# Mutating a minibinder against a DUF1820 domain-containing protein

The starting design is a 66-residue minibinder with two helices and three strands, modelled against a DUF1820 domain-containing protein. All structures and outcomes here are computational predictions, not measurements, and confirming them would take experiments.

Target sequence: MYKVVFYNRNQLYEVYARAIFQSEMYGFIEVEEFVFGERAKLVVDPGEEKLKNEFAGVKRSYIPMHNIVRIDEVEKEGPGKVVDVKGSDNVRPFPFPSPTPND

Starting binder sequence: FSDEDVDRLLNQSVIHIQKNKKGETEIRILLPNGEDLVYTIPDDPRKNIRRLARKYLRKYLEEASQ

This is the structural model for those sequences.
């Protein structure tokens, strides 16, 4: 089982999946068979609930390879996590390439 | 919009293949600007995923430029 940590927009995701493939779409990782463990604590985590809703019904995800922070093989799934990334609190429009005017 | 513009947007996007509440297959493209593009598709695209994603992204870019 794999723990996959990746950036998406302004957030850092930690998810658990049983299958990971190099995608036929170059530059992407395919992640399948998402699993979400229960937290053994009395406190409910709202971010965990949001993550479960986002991945409800997801069969496969394609994650840009450059968004991947790390992939770890783990023995047990965790509850998953989504956190905001400091210093990236704005959703930027599609950035233009180099600001240089003309070559 | 050039093919490079489309590919740049594609390479910044997470894509989910999912089932909706009706059991229909959807492609959800999570754009870097915070928008989600959602399209119902006939079945799992598998080998056609790149072509399909680029098609929807090009359409999005053309519409956004109007």
């Amino acid at each position: 089982m794999y723990k996959v940590v990746f950036y998406n927009r302004n957030q850092l995701y930690e998810v658990y999946a049983r299958a990971i493939f190099q995608s036929e779409m170059y530059g992407f990782i395919e992640v399948e068979e998402f699993v979400f463990g229960e937290r053994a604590k009395l406190v409910v985590d709202p971010g965990e609930e949001k993550l479960k809703n986002e991945f409800a019904g997801v069969k496969r995800s394609y994650i840009p390879m450059h968004n991947i922070v790390r992939i770890d093989e783990v023995e047990k799934e965790g509850p998953g996590k989504v956190v905001d990334v400091k210093g990236s609190d704005n959703v930027r429009p599609f950035p233009f390439p180099s600001p240089t005017p003309n070559d | 919009f050039s093919d490079e513009d489309v590919d740049r947007l594609l390479n910044q996007s997470v894509i989910h293949i999912q089932k909706n509440k009706k059991g229909e297959t959807e492609i959800r493209i999570l754009l870097p600007n915070g928008e989600d593009l959602v399209y119902t598709i006939p079945d799992d695209p598998r080998k056609n995923i790149r072509r399909l994603a680029r098609k929807y992204l090009r359409k999005y870019l053309e519409e956004a430029s109007q």

The binder's first strand pairs with the target, using the backbones of Ile15, Ile17 and Lys19 to hydrogen-bond along the stretch from target Gly57 to Tyr62. Binder Leu10, Ile49 and Arg50 gather around target Met25, while the second and third strands meet target Arg9. Each step mutates the baseline, the best design so far. Residues belong to the binder unless assigned to the target.

## 1. Val14Ile and His16Tyr

Both positions lie on the first strand. Val14 rests against target Asn8, while His16 touches target Phe55 and Val58 and hydrogen-bonds to target Ser61. The modelled interaction gets stronger, and both mutations enter the baseline.

Ile14 additionally reaches target Phe6. Tyr16 packs against target Glu54, Phe55, Val58 and Ser61, with its hydrogen bond now going to Glu54. The Leu31 backbone also gains a bond to target Arg9. Both larger side chains plausibly fill the interface better, though their contributions cannot be separated.

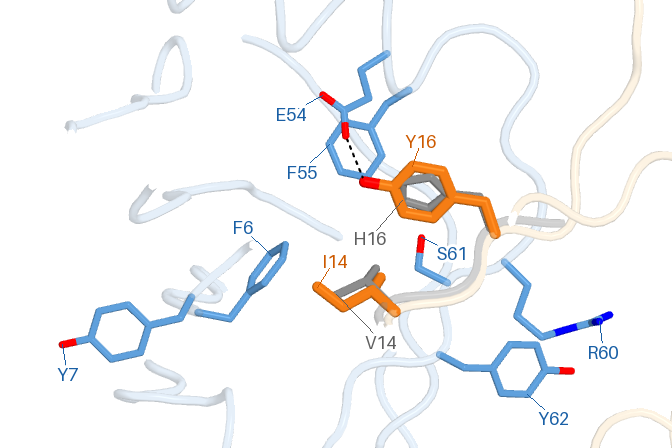
His16Tyr and Val14Ile near target Phe6, Glu54, Phe55 and Ser61, with old side chains in gray, new ones in orange and target residues in blue. Only one of the repeated predictions is pictured each time, with dashes for its possible hydrogen bonds; a bond that most other predictions lack is treated as absent in the text.

## 2. Leu10Ile and Leu30Lys

Leu10, in the first helix, contacts target Met25 and Phe28, and Leu30, on the second strand, lies against target Arg9. The modelled interface deteriorates, so the baseline stands.

Ile10 keeps only Phe28, and Lys30 leaves Arg9 for a salt bridge with target Glu54. The new charge pair apparently does not make up for the lost packing.

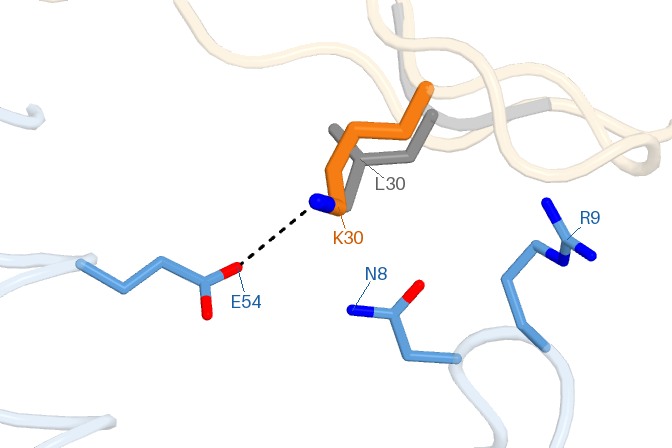
Leu30Lys with target Asn8, Arg9 and Glu54.

## 3. Leu31Ala and Asp36Leu

Leu31, on the second strand, hydrogen-bonds to target Arg9 through its backbone. Asp36, on the third, forms a salt bridge with the same arginine. The modelled interaction gets much weaker, and the pair is dropped.

Neither replacement holds a steady target contact, and Leu30 also loses Arg9. Leucine cannot balance the arginine's charge, which is a likely cause, although the smaller Ala31 may contribute.

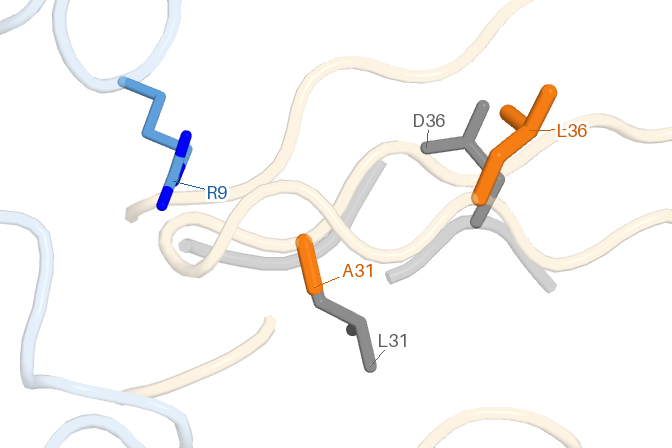
Leu31Ala and Asp36Leu with target Arg9.

## 4. Arg28Lys and Ile49Leu

Arg28, on the second strand, has no stable target contact. Ile49, in the second helix, touches target Met25 and Tyr62. This variant is set aside because the modelled interface deteriorates.

Lys28 stays clear of the target and Leu49 keeps both partners, but Leu10 loses target Met25 and Lys47 loses target Glu24. Leucine's different branching may disturb neighboring packing, despite new contacts elsewhere.

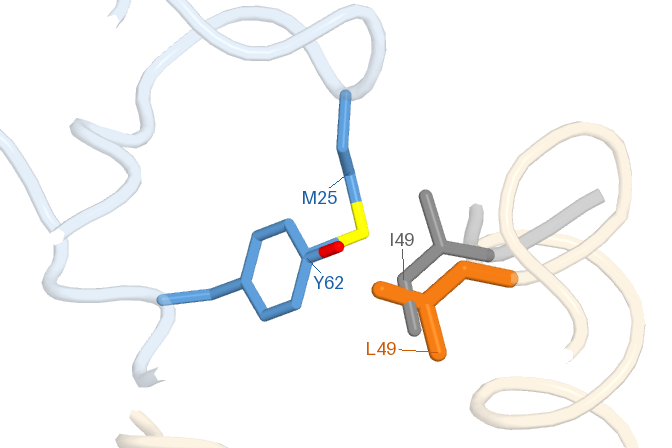
Ile49Leu with target Met25 and Tyr62.

## 5. Ile15Val and Leu30Lys

Ile15 meets target Tyr62 through both backbone hydrogen bonding and packing, while Leu30 contacts target Arg9. With these mutations the modelled interaction gets weaker, and neither is kept.

Val15 preserves the Tyr62 contacts. Lys30 again pairs with target Glu54, but here stays against the positively charged Arg9. Repulsion could add to the cost, as could valine's smaller surface.

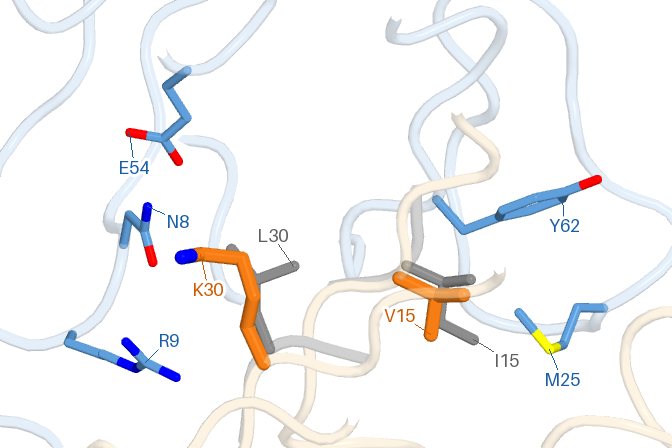
Ile15Val and Leu30Lys with target Arg9, Glu54 and Tyr62.

## 6. Ile15Val and Tyr16His

On the first strand, Ile15 lies against target Tyr62, and Tyr16 hydrogen-bonds to target Glu54 while covering its neighbors. The modelled interface deteriorates, leaving the baseline in place.

Val15 retains its contacts. His16 returns to bonding with target Ser61 and misses Glu54, and the Gly34 backbone loses target Arg9. Histidine's shorter reach is a plausible cause, but Val15 appears in both this and the previous weaker variant.

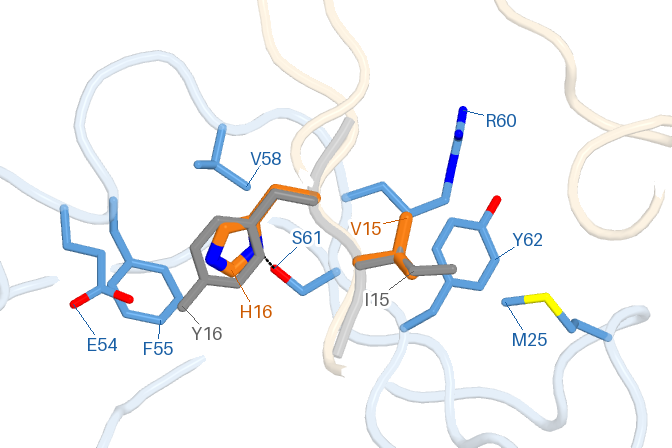
Tyr16His and Ile15Val with target Glu54, Phe55, Ser61 and Tyr62.

## 7. Leu30Tyr and Asn33Leu

Leu30 rests on target Arg9, and Asn33, in the loop after the second strand, touches target Phe94. The result is a weaker modelled interaction, and the baseline is retained.

Tyr30 keeps Arg9 and adds a hydrogen bond to target Glu54, whereas Leu33 has no lasting contact. The lost Phe94 contact may matter, or leucine may suit this short turn less well than asparagine.

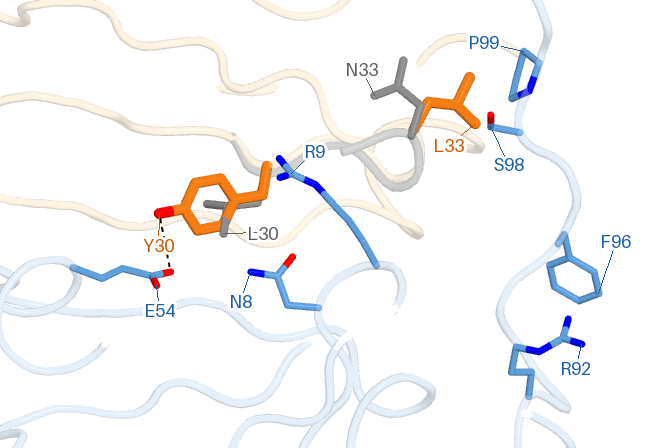
Leu30Tyr and Asn33Leu with target Arg9, Glu54, Arg92 and Phe96.

## 8. Ile15Leu and Ala64Leu

Ile15 pairs with target Tyr62, while Ala64, near the end of the second helix, makes no steady contact. The modelled interaction is essentially unchanged, and the mutations are not adopted.

Leu15 reproduces the Tyr62 contacts and Leu64 reaches target Phe96. Position 15 seems to accept a side chain of equal size, while the added packing on the target's tail brings no evident gain.

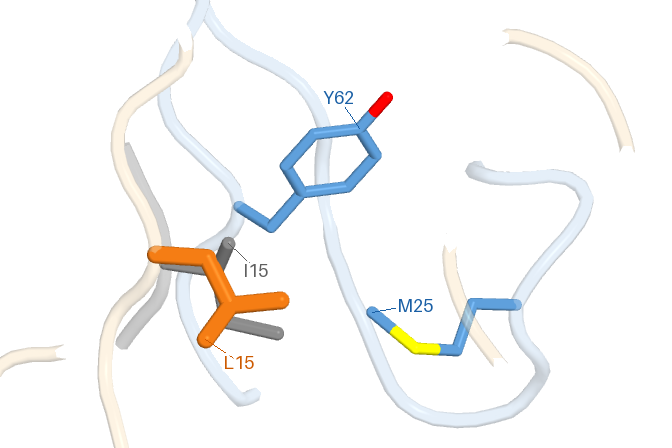
Ile15Leu with target Met25 and Tyr62.

## 9. Phe1Pro and Arg50Lys

Phe1, at the amino terminus, has no regular target partner. Arg50, in the second helix, leans on target Met25. The modelled interface improves, and both mutations join the baseline.

Pro1 remains out of contact, and Lys50 lies against Met25 as the arginine did. The contacts do not explain the gain.

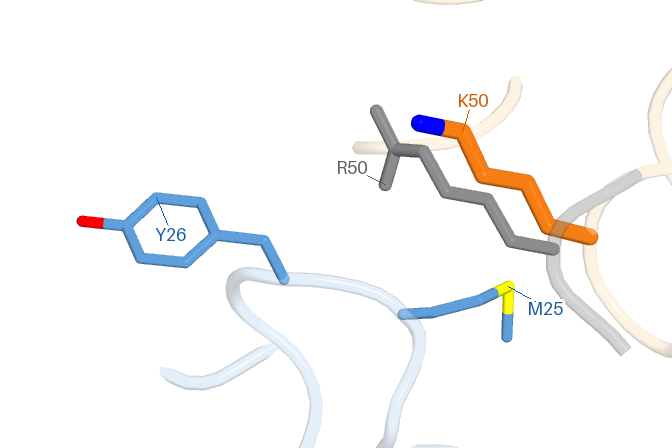
Arg50Lys with target Met25 and Tyr26.

## 10. Tyr16Phe and Asp36Ser

Tyr16 hydrogen-bonds to target Glu54, and Asp36 pairs with target Arg9. The modelled interface deteriorates sharply, so both original residues stay.

Phe16 still touches target Phe55, Val58 and Ser61 but, lacking the hydroxyl, loses Glu54. Ser36 makes no steady contact, and Leu30, Leu31 and Gly34 all release Arg9. Together with step 3, this suggests that the aspartate holds the arginine in place for its other partners.

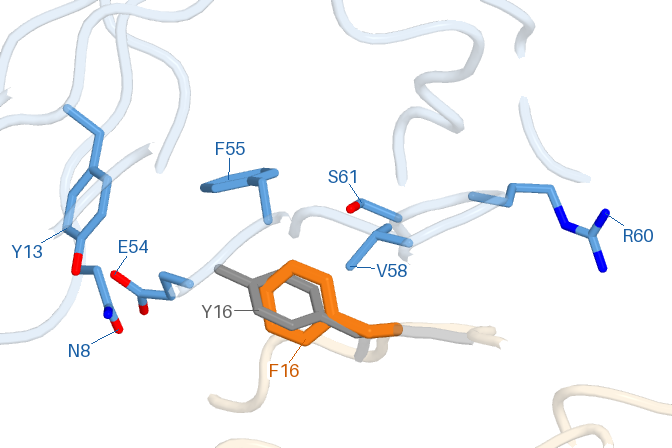
Tyr16Phe with target Glu54, Phe55, Val58 and Ser61.

## 11. Tyr16Lys and Glu35Tyr

Tyr16 covers the target patch around Glu54 and Phe55. Glu35, on the third strand, bonds to target Arg9 through its backbone. The modelled interaction gets weaker, and the variant is discarded.

Lys16 forms a salt bridge with Glu54 and touches target Phe55 and Val58, but not Ser61. Tyr35 keeps the backbone bond, while Gly34 loses its own. A flexible lysine probably fills the patch less well than a ring, though removing a negative charge near Arg9 may also count.

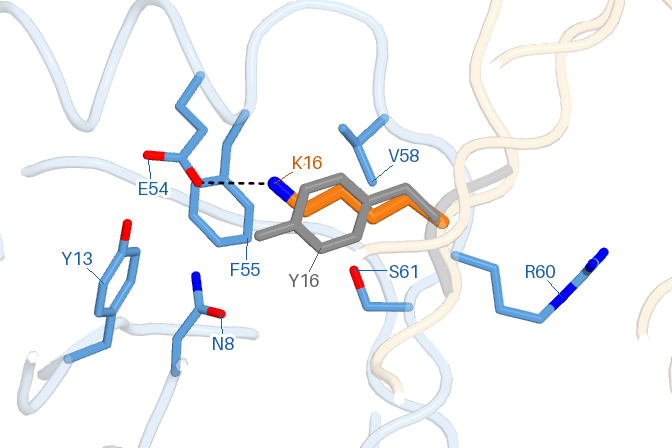
Tyr16Lys with target Glu54, Phe55, Val58 and Ser61.

## 12. Tyr16His and Ile49Leu

Tyr16 reaches target Glu54, and Ile49 sits against target Met25 and Tyr62. Mutating them together makes the modelled interface deteriorate, and the baseline holds.

His16 trades Glu54 for a hydrogen bond to target Ser61. Leu49 keeps its partners, but Lys47 loses target Glu24, as in step 4. Each mutation has already appeared in a weaker variant, so either could be responsible.

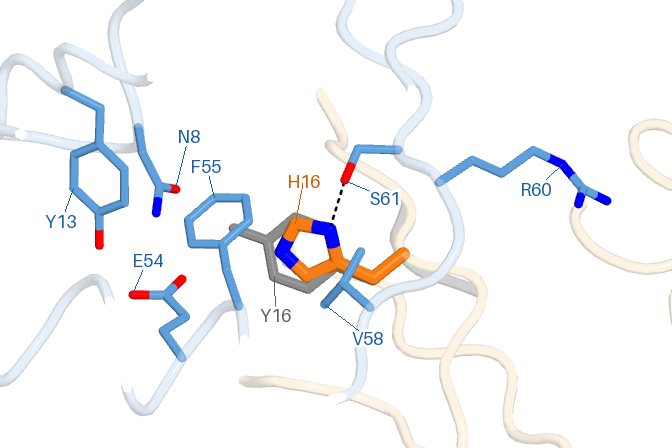
Tyr16His with target Glu54, Phe55, Val58 and Ser61.

## 13. Leu30Met and Asp36Gln

Both old residues engage target Arg9, Leu30 by packing and Asp36 by charge. The modelled interaction gets weaker, and neither mutation is carried forward.

Met30 only grazes target Asn8, Gln36 has no stable partner, and the backbones of Leu31 and Glu35 lose Arg9. A polar but neutral side chain appears to be no substitute for the aspartate.

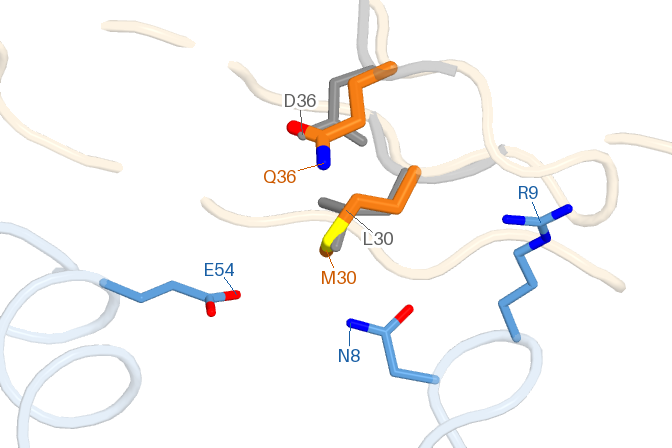
Leu30Met and Asp36Gln with target Asn8, Arg9 and Glu54.

## 14. Glu4Ile and Tyr16Leu

Glu4, in the first helix, has no steady target contact, whereas Tyr16 spans target Glu54, Phe55, Val58 and Ser61. The baseline is kept, as the modelled interface deteriorates.

Ile4 stays off the target. Leu16 retains only Val58 and Ser61, and Leu30 slips off target Arg9. Hydrophobicity without tyrosine's reach and hydroxyl seems insufficient here.

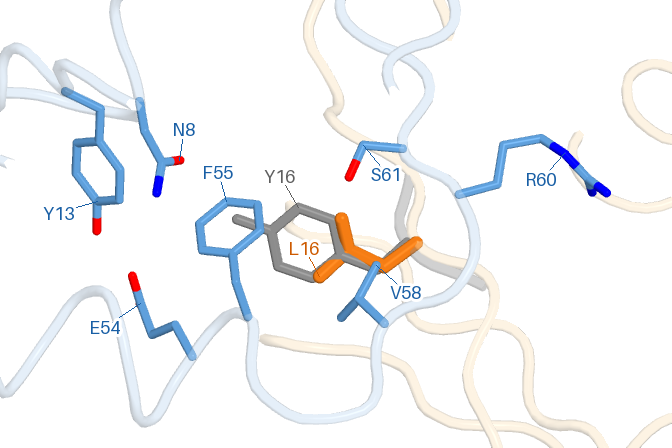
Tyr16Leu with target Glu54, Phe55, Val58 and Ser61.

## 15. Leu9Ile and Ile14Phe

Leu9, in the first helix, touches target Phe94, and Ile14 sits against target Phe6 and Asn8. The modelled interaction gets far weaker, and the pair is abandoned.

Ile9 adds target Pro95, and Phe14 extends to target Ile63, Pro64 and Asn67. However, Leu10 loses target Met25 and Phe28, and Gly34 loses target Arg9. The bulky ring may shift the binder, gaining local contacts at the expense of established ones.

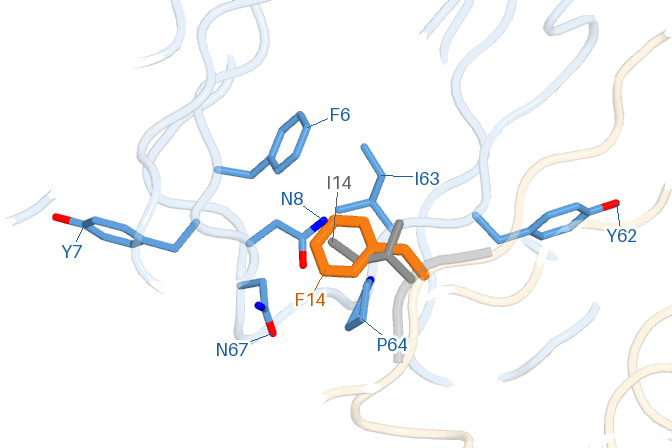
Ile14Phe with target Phe6, Asn8, Ile63, Pro64 and Asn67.

## 16. Asp5Thr and Lys47Glu

Asp5, in the first helix, brushes target Phe96. Lys47, in the loop before the second helix, rests against target Glu24. The modelled interface holds about level, and the baseline is unchanged.

Thr5 has no steady contact and Glu47 only skims Glu24. Even a charge reversal is tolerated, suggesting that this contact is peripheral.

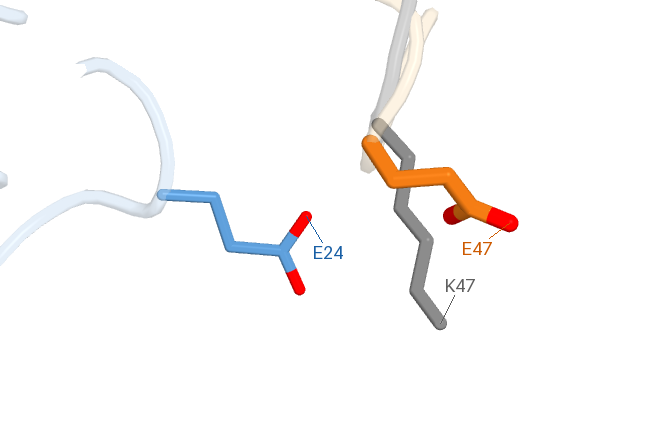
Lys47Glu with target Glu24.

## 17. Tyr60Val and Leu61Glu

In the second helix, Tyr60 lightly touches target Phe94, and Leu61 does the same with target Phe96. The modelled interface deteriorates greatly, and both mutations are dropped.

Neither new residue holds a target contact. Farther away, Leu10 loses target Met25 and Phe28, and Asp44 loses its salt bridge to target Arg60. These distant losses suggest that the old residues support the binder's fold or orientation.

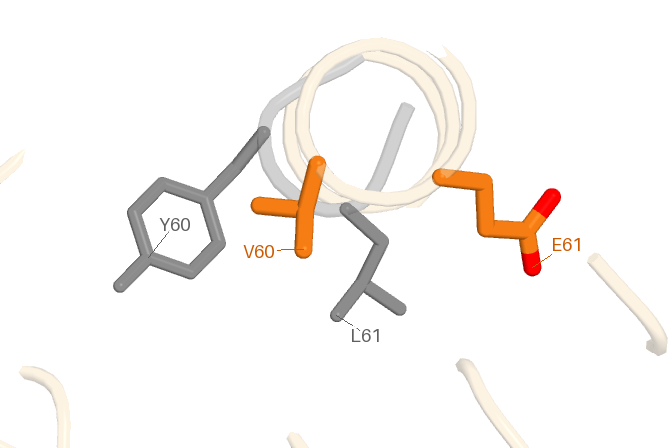
Leu61Glu and Tyr60Val, with the old binder laid onto the new pose and no target residue close enough to be drawn.

## 18. Leu9Gln and Lys19Phe

Leu9 contacts target Phe94. Lys19, on the first strand, pairs with the backbone of target Gly57 and lies against the like-charged target Lys59. The modelled interaction stays much the same, so the baseline remains.

Gln9 loses Phe94, while Phe19 keeps the backbone bond and the packing without the repulsion. The effects may cancel, or both may be small.

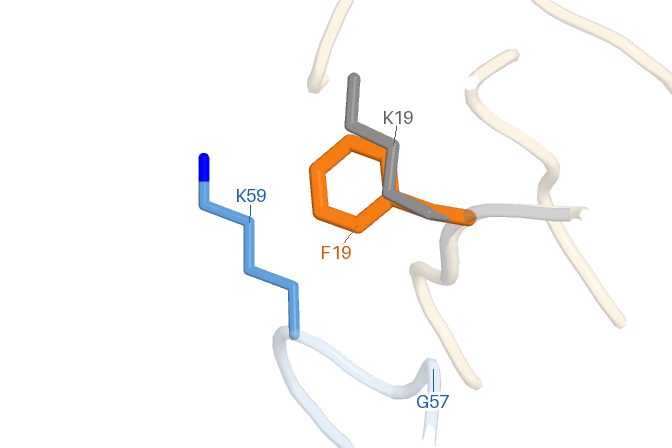
Lys19Phe with target Gly57 and Lys59.

## 19. Asp5Ser and Leu31Ile

Asp5 has a marginal contact with target Phe96, and the Leu31 backbone bonds to target Arg9. The modelled interface shows little change, and the mutations are not taken up.

Ser5 makes no steady contact. Ile31 preserves the backbone bond, although Gly34 loses its bond to Arg9. Position 31 appears to tolerate another large aliphatic residue.

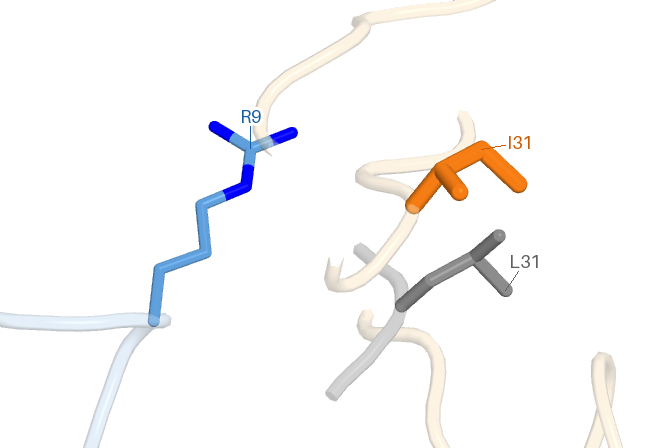
Leu31Ile with target Arg9.

## The resulting design

The best design comes from step 9 and carries Phe1Pro, Val14Ile, His16Tyr and Arg50Lys. Its modelled interaction is much stronger than that of the starting design, and its interface is predicted with confidence.

Final binder sequence: PSDEDVDRLLNQSIIYIQKNKKGETEIRILLPNGEDLVYTIPDDPRKNIKRLARKYLRKYLEEASQ

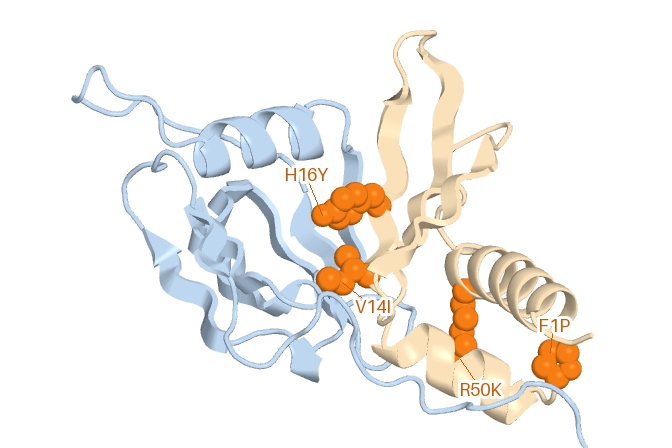
The whole final complex, with the target in pale blue, the binder in pale orange and the side chains that differ from the start as orange spheres.

## What the predictions favor

Because mutations come in pairs, the preferences at single positions are inferences. The predictions favor a binder strand that pairs, through positions 15, 17 and 19, with the target backbone from Gly57 to Tyr62. On that strand, position 14 suits a medium aliphatic residue such as isoleucine against target Phe6 and Asn8, and position 15 suits isoleucine or leucine. Position 16 prefers tyrosine, whose ring covers target Phe55 and Val58 while its hydroxyl reaches target Glu54.

Around target Arg9, the models favor a negative charge at position 36, leucine at 30 and backbone hydrogen bonds from positions 31 and 35. Around target Met25, they favor Leu10 and Ile49, with lysine accepted at 50.

The changes to avoid are neutralizing Asp36, replacing Tyr16, placing a bulky ring at 14, and giving up the large hydrophobic pair at 60 and 61. Reaching for target Glu54 from position 30 brings no predicted gain in any combination tried, while positions 5 and 47 appear permissive.